# Binder edits against a DUF3006 domain-containing protein

The target is a DUF3006 domain-containing protein from Halobacteria.

Target sequence: MTTHVYTGVVDRIVDDTTAVILLERNGTTIEQLDVPKETLPTDGQHEGAVFEITVRFAIESMEYLPETEVDRKQAAQDRLDGLSKRLGESDDDAESTESQ

Starting minibinder: SEREVARLLAAFERELERNPGLSYEEAMALMERHGERALALPGVDPEEVERRFRRAHYRFLRARR

A model of the two together, with the target as the first chain:
């Protein structure tokens, strides 16, 4: 009886009925699963929601991870902000990039 | 053994093909039934077996849409 734990991220909701979930391990997408939207915890029925998912043959449990969702969005925004800053024509950007 | 895993997987796929009206839950129960038999075989990689059955189930769900 071995279960496997993944991080699952909702990639999109199709027709407001189907959640497309990307299963990740070690930061790499391993598999895509489609599940009925109503099988998700109510607070996580949206694009970008992050879960801890236990899988055997199919999903056996899901735990919504709202703090991880926020952290991932912030990290992505920080990378975009850094790129926008580097694209500026100002010479002061070298000092800012070292804060990464 | 691989031959026995493949036979169980093929049996699962055949049952899906013969029963296109299965509900999501019924197809899941069928997958678990055949998959459990495959997991009981000596020398199998559990995660690989689970993945193979899961992918066959996913193909069935996509074909229904």
């Amino acid at each position: 009886m071995t279960t496997h734990v993944y991080t699952g991220v909702v990639d999109r909701i199709v027709d407001d009925t189907t959640a497309v979930i990307l299963l990740e391990r070690n930061g790499t997408t391993i598999e895509q699963l489609d599940v009925p939207k109503e099988t998700l915890p109510t607070d996580g029925q949206h694009e970008g929601a992050v879960f801890e998912i236990t899988v055997r043959f199919a999903i056996e449990s899901m735990e919504y991870l709202p703090e991880t969702e926020v952290d991932r969005k912030q990290a992505a925004q920080d990378r975009l902000d850094g790129l926008s800053k580097r694209l500026g024509e100002s010479d002061d950007d070298a000092e800012s990039t070292e804060s990464q | 053994s691989e031959r026995e895993v493949a036979r169980l997987l093929a049996a699962f796929e055949r049952e899906l093909e013969r029963n296109p009206g299965l509900s999501y839950e019924e197809a899941m129960a069928l997958m678990e039934r055949h998959g459990e038999r495959a997991l009981a075989l000596p020398g199998v990689d559990p995660e690989e077996v689970e993945r193979r059955f899961r992918r066959a189930h996913y193909r069935f769900l996509r074909a229904r849409r």

All structures and changes in binding described here are computed predictions, and none has been measured.

## Contacts around target F57 and P36

Step 1 makes the edit E50I in binder helix 3, and the design is less likely to bind, by the model. The glutamate hydrogen-bonds to target H4 and lies against target R56 and F57. With isoleucine, the binder cannot be placed reliably. A bulky, β-branched side chain may fit this partly polar site poorly. The starting design remains the baseline.

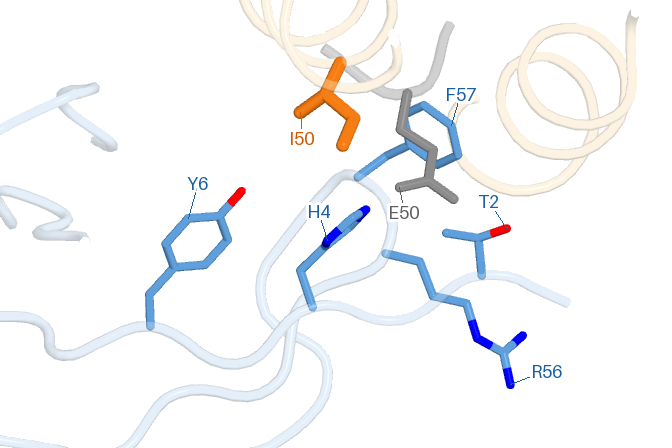
E50I near target H4, R56 and F57, with the old side chain in gray, the new one in orange and target residues in blue. In every panel, a dashed line is a polar contact in that particular model; a bond that most other predictions lack is treated as absent in the text.

In step 2, Y24R in helix 2 is predicted to boost binding greatly. The tyrosine rests on target P36, whereas the arginine makes no lasting contact. Elsewhere, binder M31 replaces M28 against target A58, binder R54 hydrogen-bonds to the backbone of target F57, and binder Y58 reaches target V35. The hydrogen bond from binder E47 to target Y6 and the contact of binder E50 with target R56 drop out. The benefit may therefore come from a reseating of the binder. Y24R is carried forward.

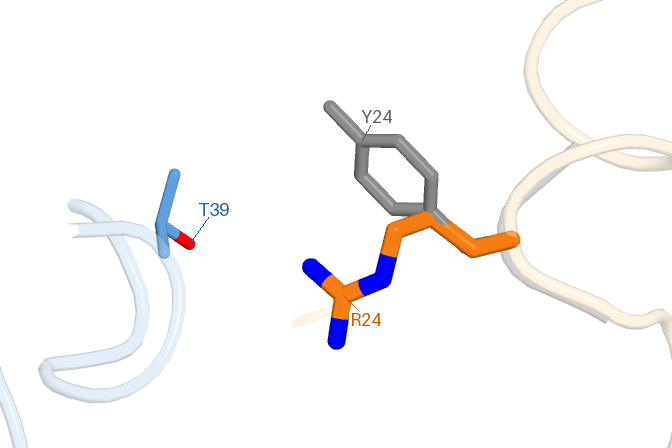
Y24R near target T39, with the old binder laid onto the new pose.

Step 3 shortens an acidic side chain in helix 2 with E36D, and the modelled interaction gets stronger. In this baseline the glutamate leans on target M1 and F57. The aspartate trades those contacts for a salt bridge with target R56, and this charge pairing plausibly accounts for the gain. E36D joins the baseline.

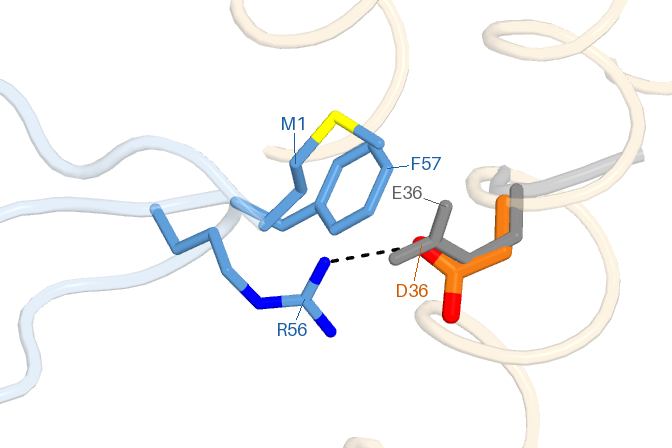
E36D with target M1, R56 and F57.

With G35L/D36E/R65A in step 4, the modelled interface deteriorates sharply. Beforehand, binder G35 only grazes target F57, D36 pairs with target R56, and the terminal R65 pairs with target E38. The variant has no dependable placement. Leucine might crowd a space that glycine leaves open, and alanine cannot form a salt bridge, but the effects cannot be separated. The set is discarded.

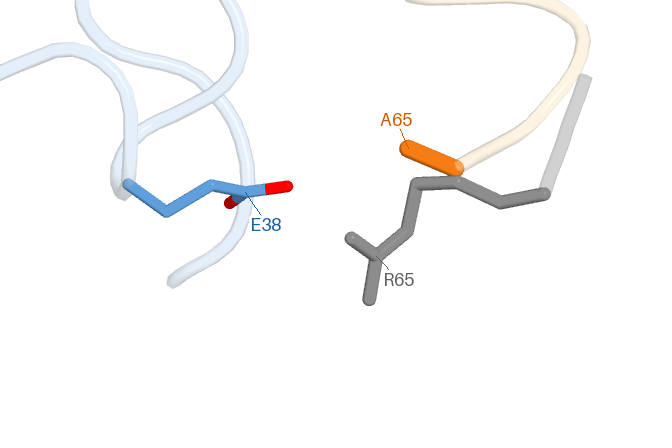
R65A beside target E38, with the variant laid onto the earlier design's pose.

## The helical face along the target's strands and loop

Step 5 introduces V49I/R51H/R54V into helix 3, which is predicted to diminish binding greatly. Binder V49 has no persistent partner, but R51 and R54 both form salt bridges with target E31. Binder R54 also lies across target L33, V55 and F57 and hydrogen-bonds to that phenylalanine's backbone. Valine offers neither this reach nor the charge, and histidine is shorter than arginine and mostly neutral. Losing the arginines is a likely explanation, although no edit is isolated and the model finds no convincing complex. None is kept.

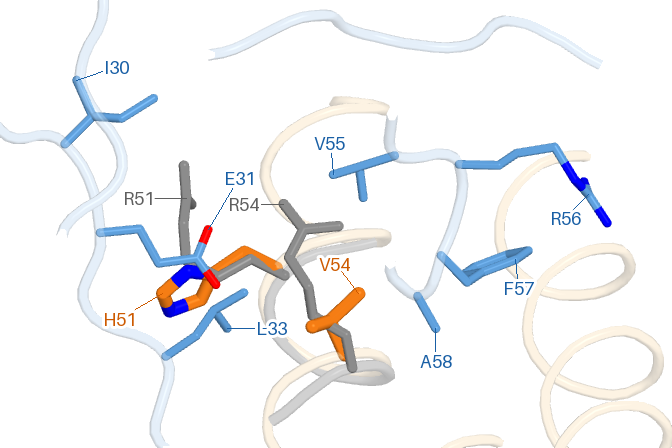
R54V and R51H near target E31, L33, V55 and F57, with the variant laid onto the earlier design's pose.

Step 6 combines E32I/E47K/Y58F, and the model rates the design far less likely to bind. In the baseline, binder E32 pairs with target R56 while sitting near the like-charged target E60. Binder E47 hydrogen-bonds to target H4 and Y6 and pairs with target R25. Binder Y58 covers target V35, A58 and I59 and hydrogen-bonds to the I59 backbone. The edits remove a charge, reverse another and delete a hydroxyl, leaving the docking unresolved and the cause uncertain. The baseline stands.

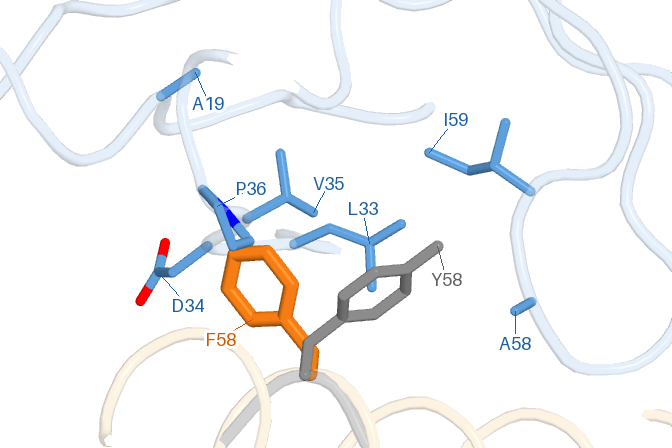
Y58F near target V35, A58 and I59, with the variant laid onto the earlier design's pose.

For M28R/E32L/Y58K in step 7, the modelled interaction gets much weaker. Binder M28 only brushes target A58 and I59, so it has little contact to lose. However, leucine at 32 cannot pair with target R56, and lysine at 58 puts a flexible, charged chain where a ring meets nonpolar surface. No trustworthy arrangement emerges. Steps 6 and 7 both alter binder E32 and Y58, which casts suspicion on those positions without distinguishing them. These edits are also dropped.

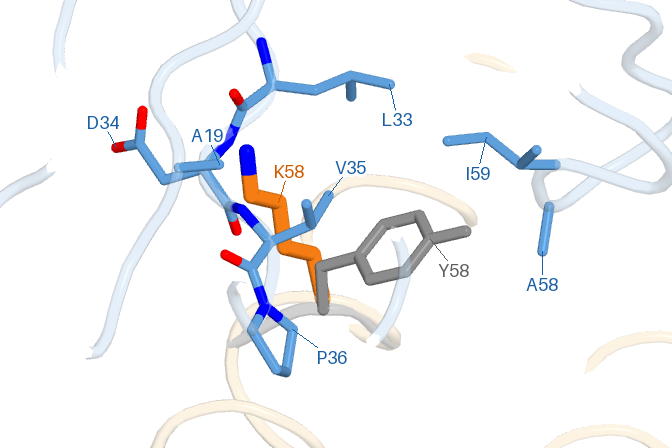
Y58K near target V35, A58 and I59, with the variant laid onto the earlier design's pose.

Step 8, F53Y in helix 3, leaves predicted binding essentially unchanged. Either ring sits against target F57, and the added hydroxyl finds no hydrogen-bond partner on the target. Binder M28 gains contact with target A58, to no evident benefit. The shared aromatic ring seems sufficient here, and the baseline retains F53.

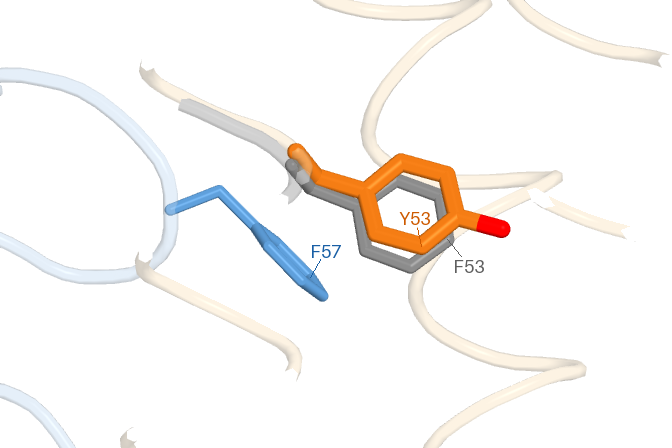
F53Y beside target F57.

## Polar contacts and the interface rim

In step 9, M28Q/H57F/R65Q makes the design more likely to bind, by the model. Binder Q28 hydrogen-bonds to target E60, replacing the methionine's glancing contact with target A58 and I59. The new binder F57 settles against target A58, which the histidine hardly reaches. Binder Q65 gives up the arginine's salt bridge with target E38 and rests on target P36. A new hydrogen bond and fuller nonpolar contact could both help, but no single edit can be credited. All three enter the baseline.

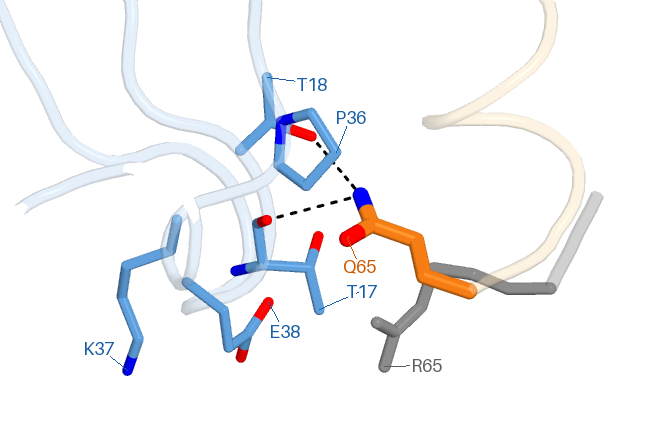
R65Q near target P36, K37 and E38.

Step 10 tests D36N, and the modelled interface deteriorates severely. Aspartate forms the salt bridge with target R56, while the asparagine variant has no well-defined position on the target. Because the side chains are almost the same size and shape, the result points to the negative charge as the important feature. D36 stays.

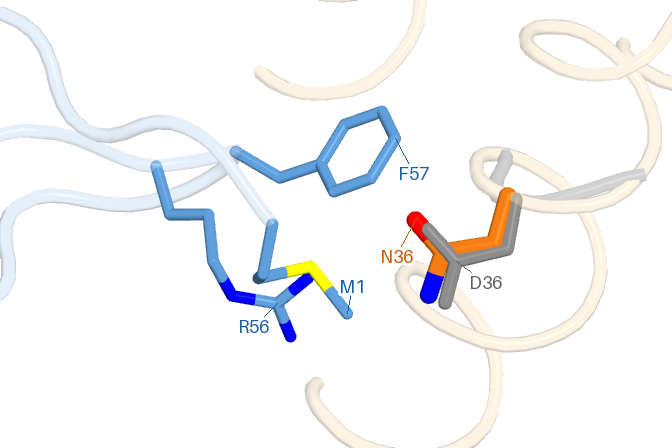
D36N near target M1, R56 and F57, with the variant laid onto the earlier design's pose.

Step 11 applies E47K alone, with no appreciable change in the modelled interaction. Lysine keeps the contact with target H4, loses the hydrogen bond to target Y6, and replaces the salt bridge to target R25 with a nearby like charge. The contacts do not explain this tolerance. Although the baseline now differs, the result suggests that E47K was not the main problem in step 6. E47 is retained.

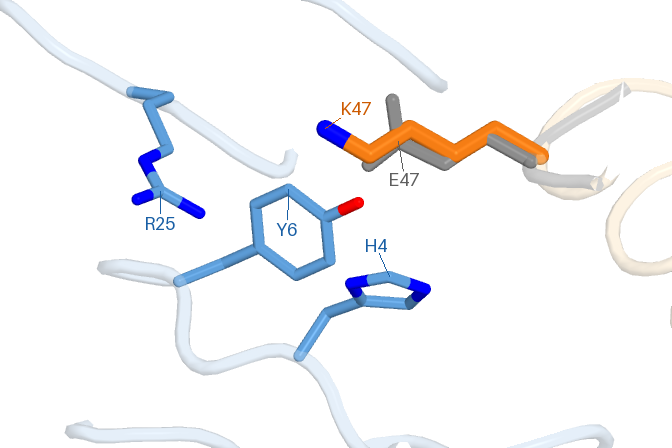
E47K with target H4, Y6 and R25.

## The end of helix 3 and the flanks of target F57

Y58L, in step 12, is predicted to diminish binding substantially. The tyrosine spans target V35, A58 and I59 and bonds to the I59 backbone, whereas leucine merely skims target L33. Its neighbours lose contacts too: binder R54 with target L33, binder F57 with target A58, and binder R62 its hydrogen bond to the backbone of target D34. Hydrophobicity alone appears insufficient, and the tyrosine may hold this part of the helix in place. The edit is not adopted.

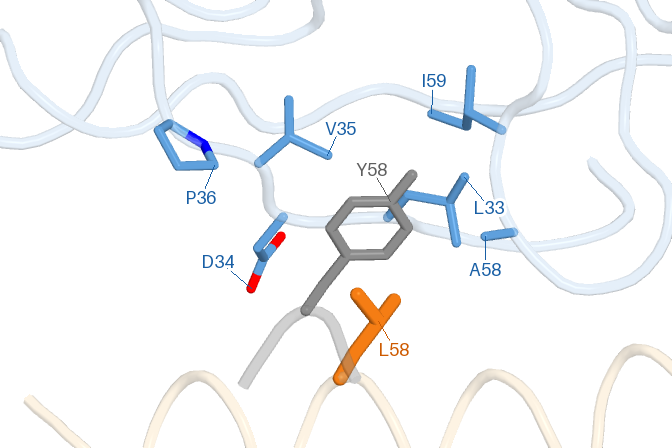
Y58L with target L33, V35, A58 and I59.

Step 13 restores glutamate with D36E, and the design is about as likely to bind, by the model. This time the glutamate keeps the salt bridge to target R56 and also touches target F57. Read alongside steps 3 and 10, this suggests that either acid serves, provided its surroundings let it pair with the arginine. It also makes D36E a less likely sole cause of the loss in step 4. The baseline keeps D36.

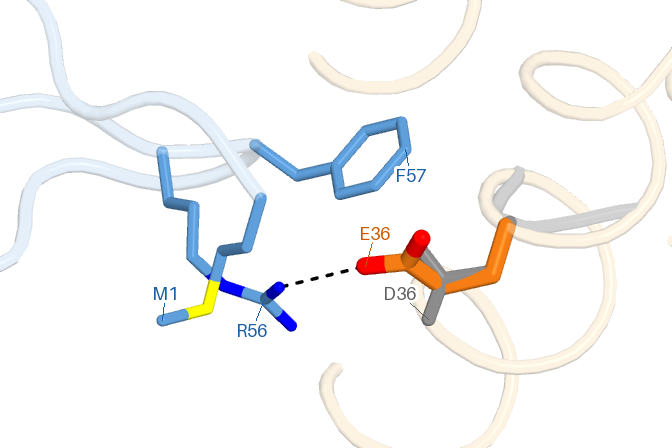
D36E with target M1, R56 and F57.

With R62Y in step 14, the modelled interaction gets weaker. The arginine runs along target D34, V35 and P36 and hydrogen-bonds to the D34 backbone. Tyrosine preserves the contacts with target V35 and P36 but loses D34, while binder Q28 picks up target A58. A long, flexible hydrogen-bond donor probably suits this stretch of backbone better than a rigid ring. R62 remains.

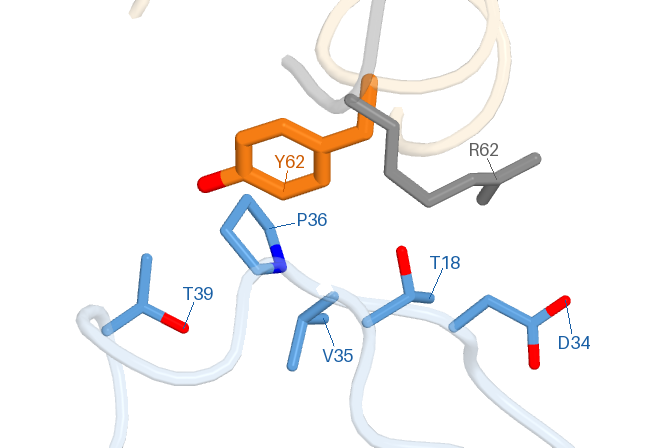
R62Y with target D34, V35 and P36.

Step 15 makes the edit Y58A, and the design is much less likely to bind, by the model. Alanine maintains none of the tyrosine's contacts with target V35, A58 and I59. Binder M31 also leaves target A58, binder E32 loses its salt bridge to target R56, and binder R54 leaves target L33. As with leucine, the disruption spreads beyond the edited site, supporting an anchoring role for the tyrosine. Y58 is kept.

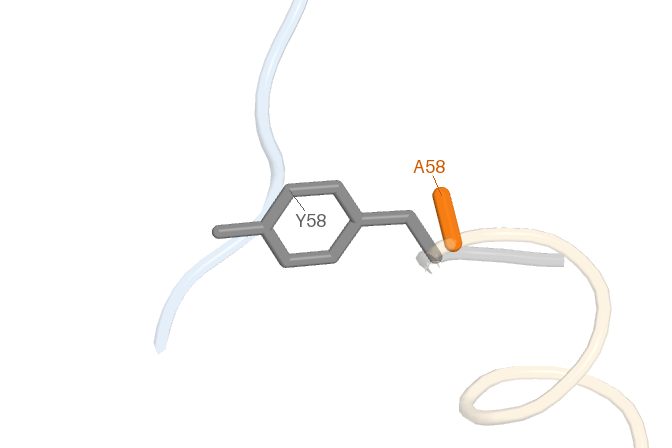
Y58A, with the old binder laid onto the new pose and no target residue close enough to be drawn.

In step 16, E50A leaves the modelled interface about as favorable as before. Alanine loses the hydrogen bond to target H4 but still touches target F57, and binder Q28 gains contact with target A58. That hydrogen bond thus seems dispensable here. The loss with isoleucine in step 1 may instead reflect its shape, though that step used an earlier baseline. E50 stays in place.

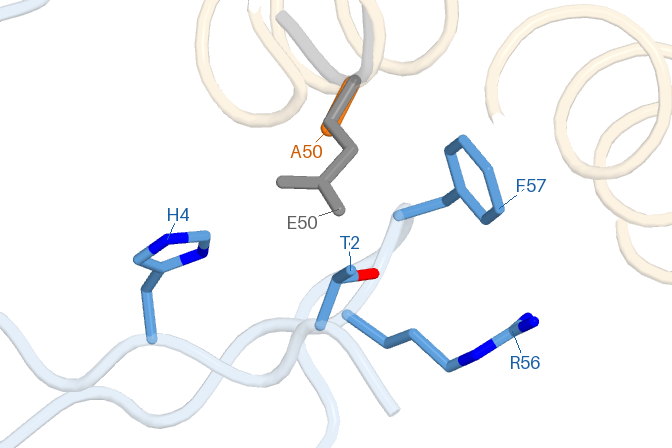
E50A with target H4, R56 and F57.

## The assembled interface

The best design is the baseline reached in step 9, carrying Y24R/M28Q/E36D/H57F/R65Q. It is predicted to bind far better than the starting design, and its interface is modelled with confidence.

Final minibinder: SEREVARLLAAFERELERNPGLSREEAQALMERHGDRALALPGVDPEEVERRFRRAFYRFLRARQ

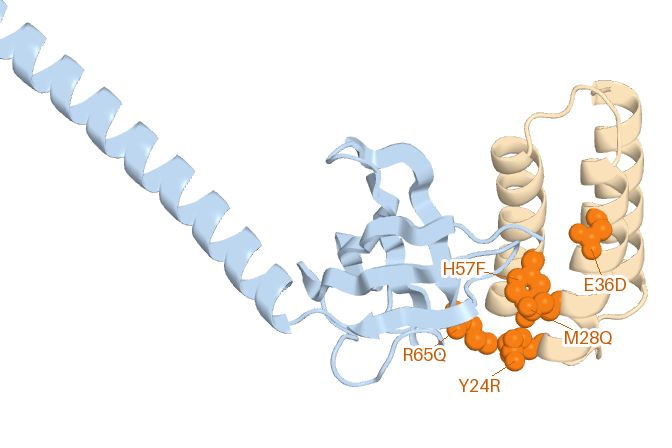
The whole final complex, with the target in pale blue, the binder in pale orange and side chains that differ from the start as orange spheres.

The predictions favor a binder that surrounds the target's R56–I59 loop and extends along target E31–P36. The clearest preferences are tyrosine at binder position 58, covering target V35, A58 and I59, and an acid at position 36 that pairs with target R56. Arginine is preferred to tyrosine at binder position 62, where it reaches the target's D34 backbone, and at position 24, where the effect seems indirect.

Binder M31, L39 and an aromatic ring at 53 provide nonpolar surface for target F57. Binder R54, which pairs with target E31, and binder E32, which pairs with target R56, look worth preserving, though they were changed only alongside other residues. Binder Q28, F57 and Q65 are favored as a group. By the model, binder position 47 tolerates lysine and position 50 tolerates alanine.

The edits to avoid, according to the predictions, are leucine or alanine at binder position 58, a neutral amide at 36, isoleucine at 50 and tyrosine at 62.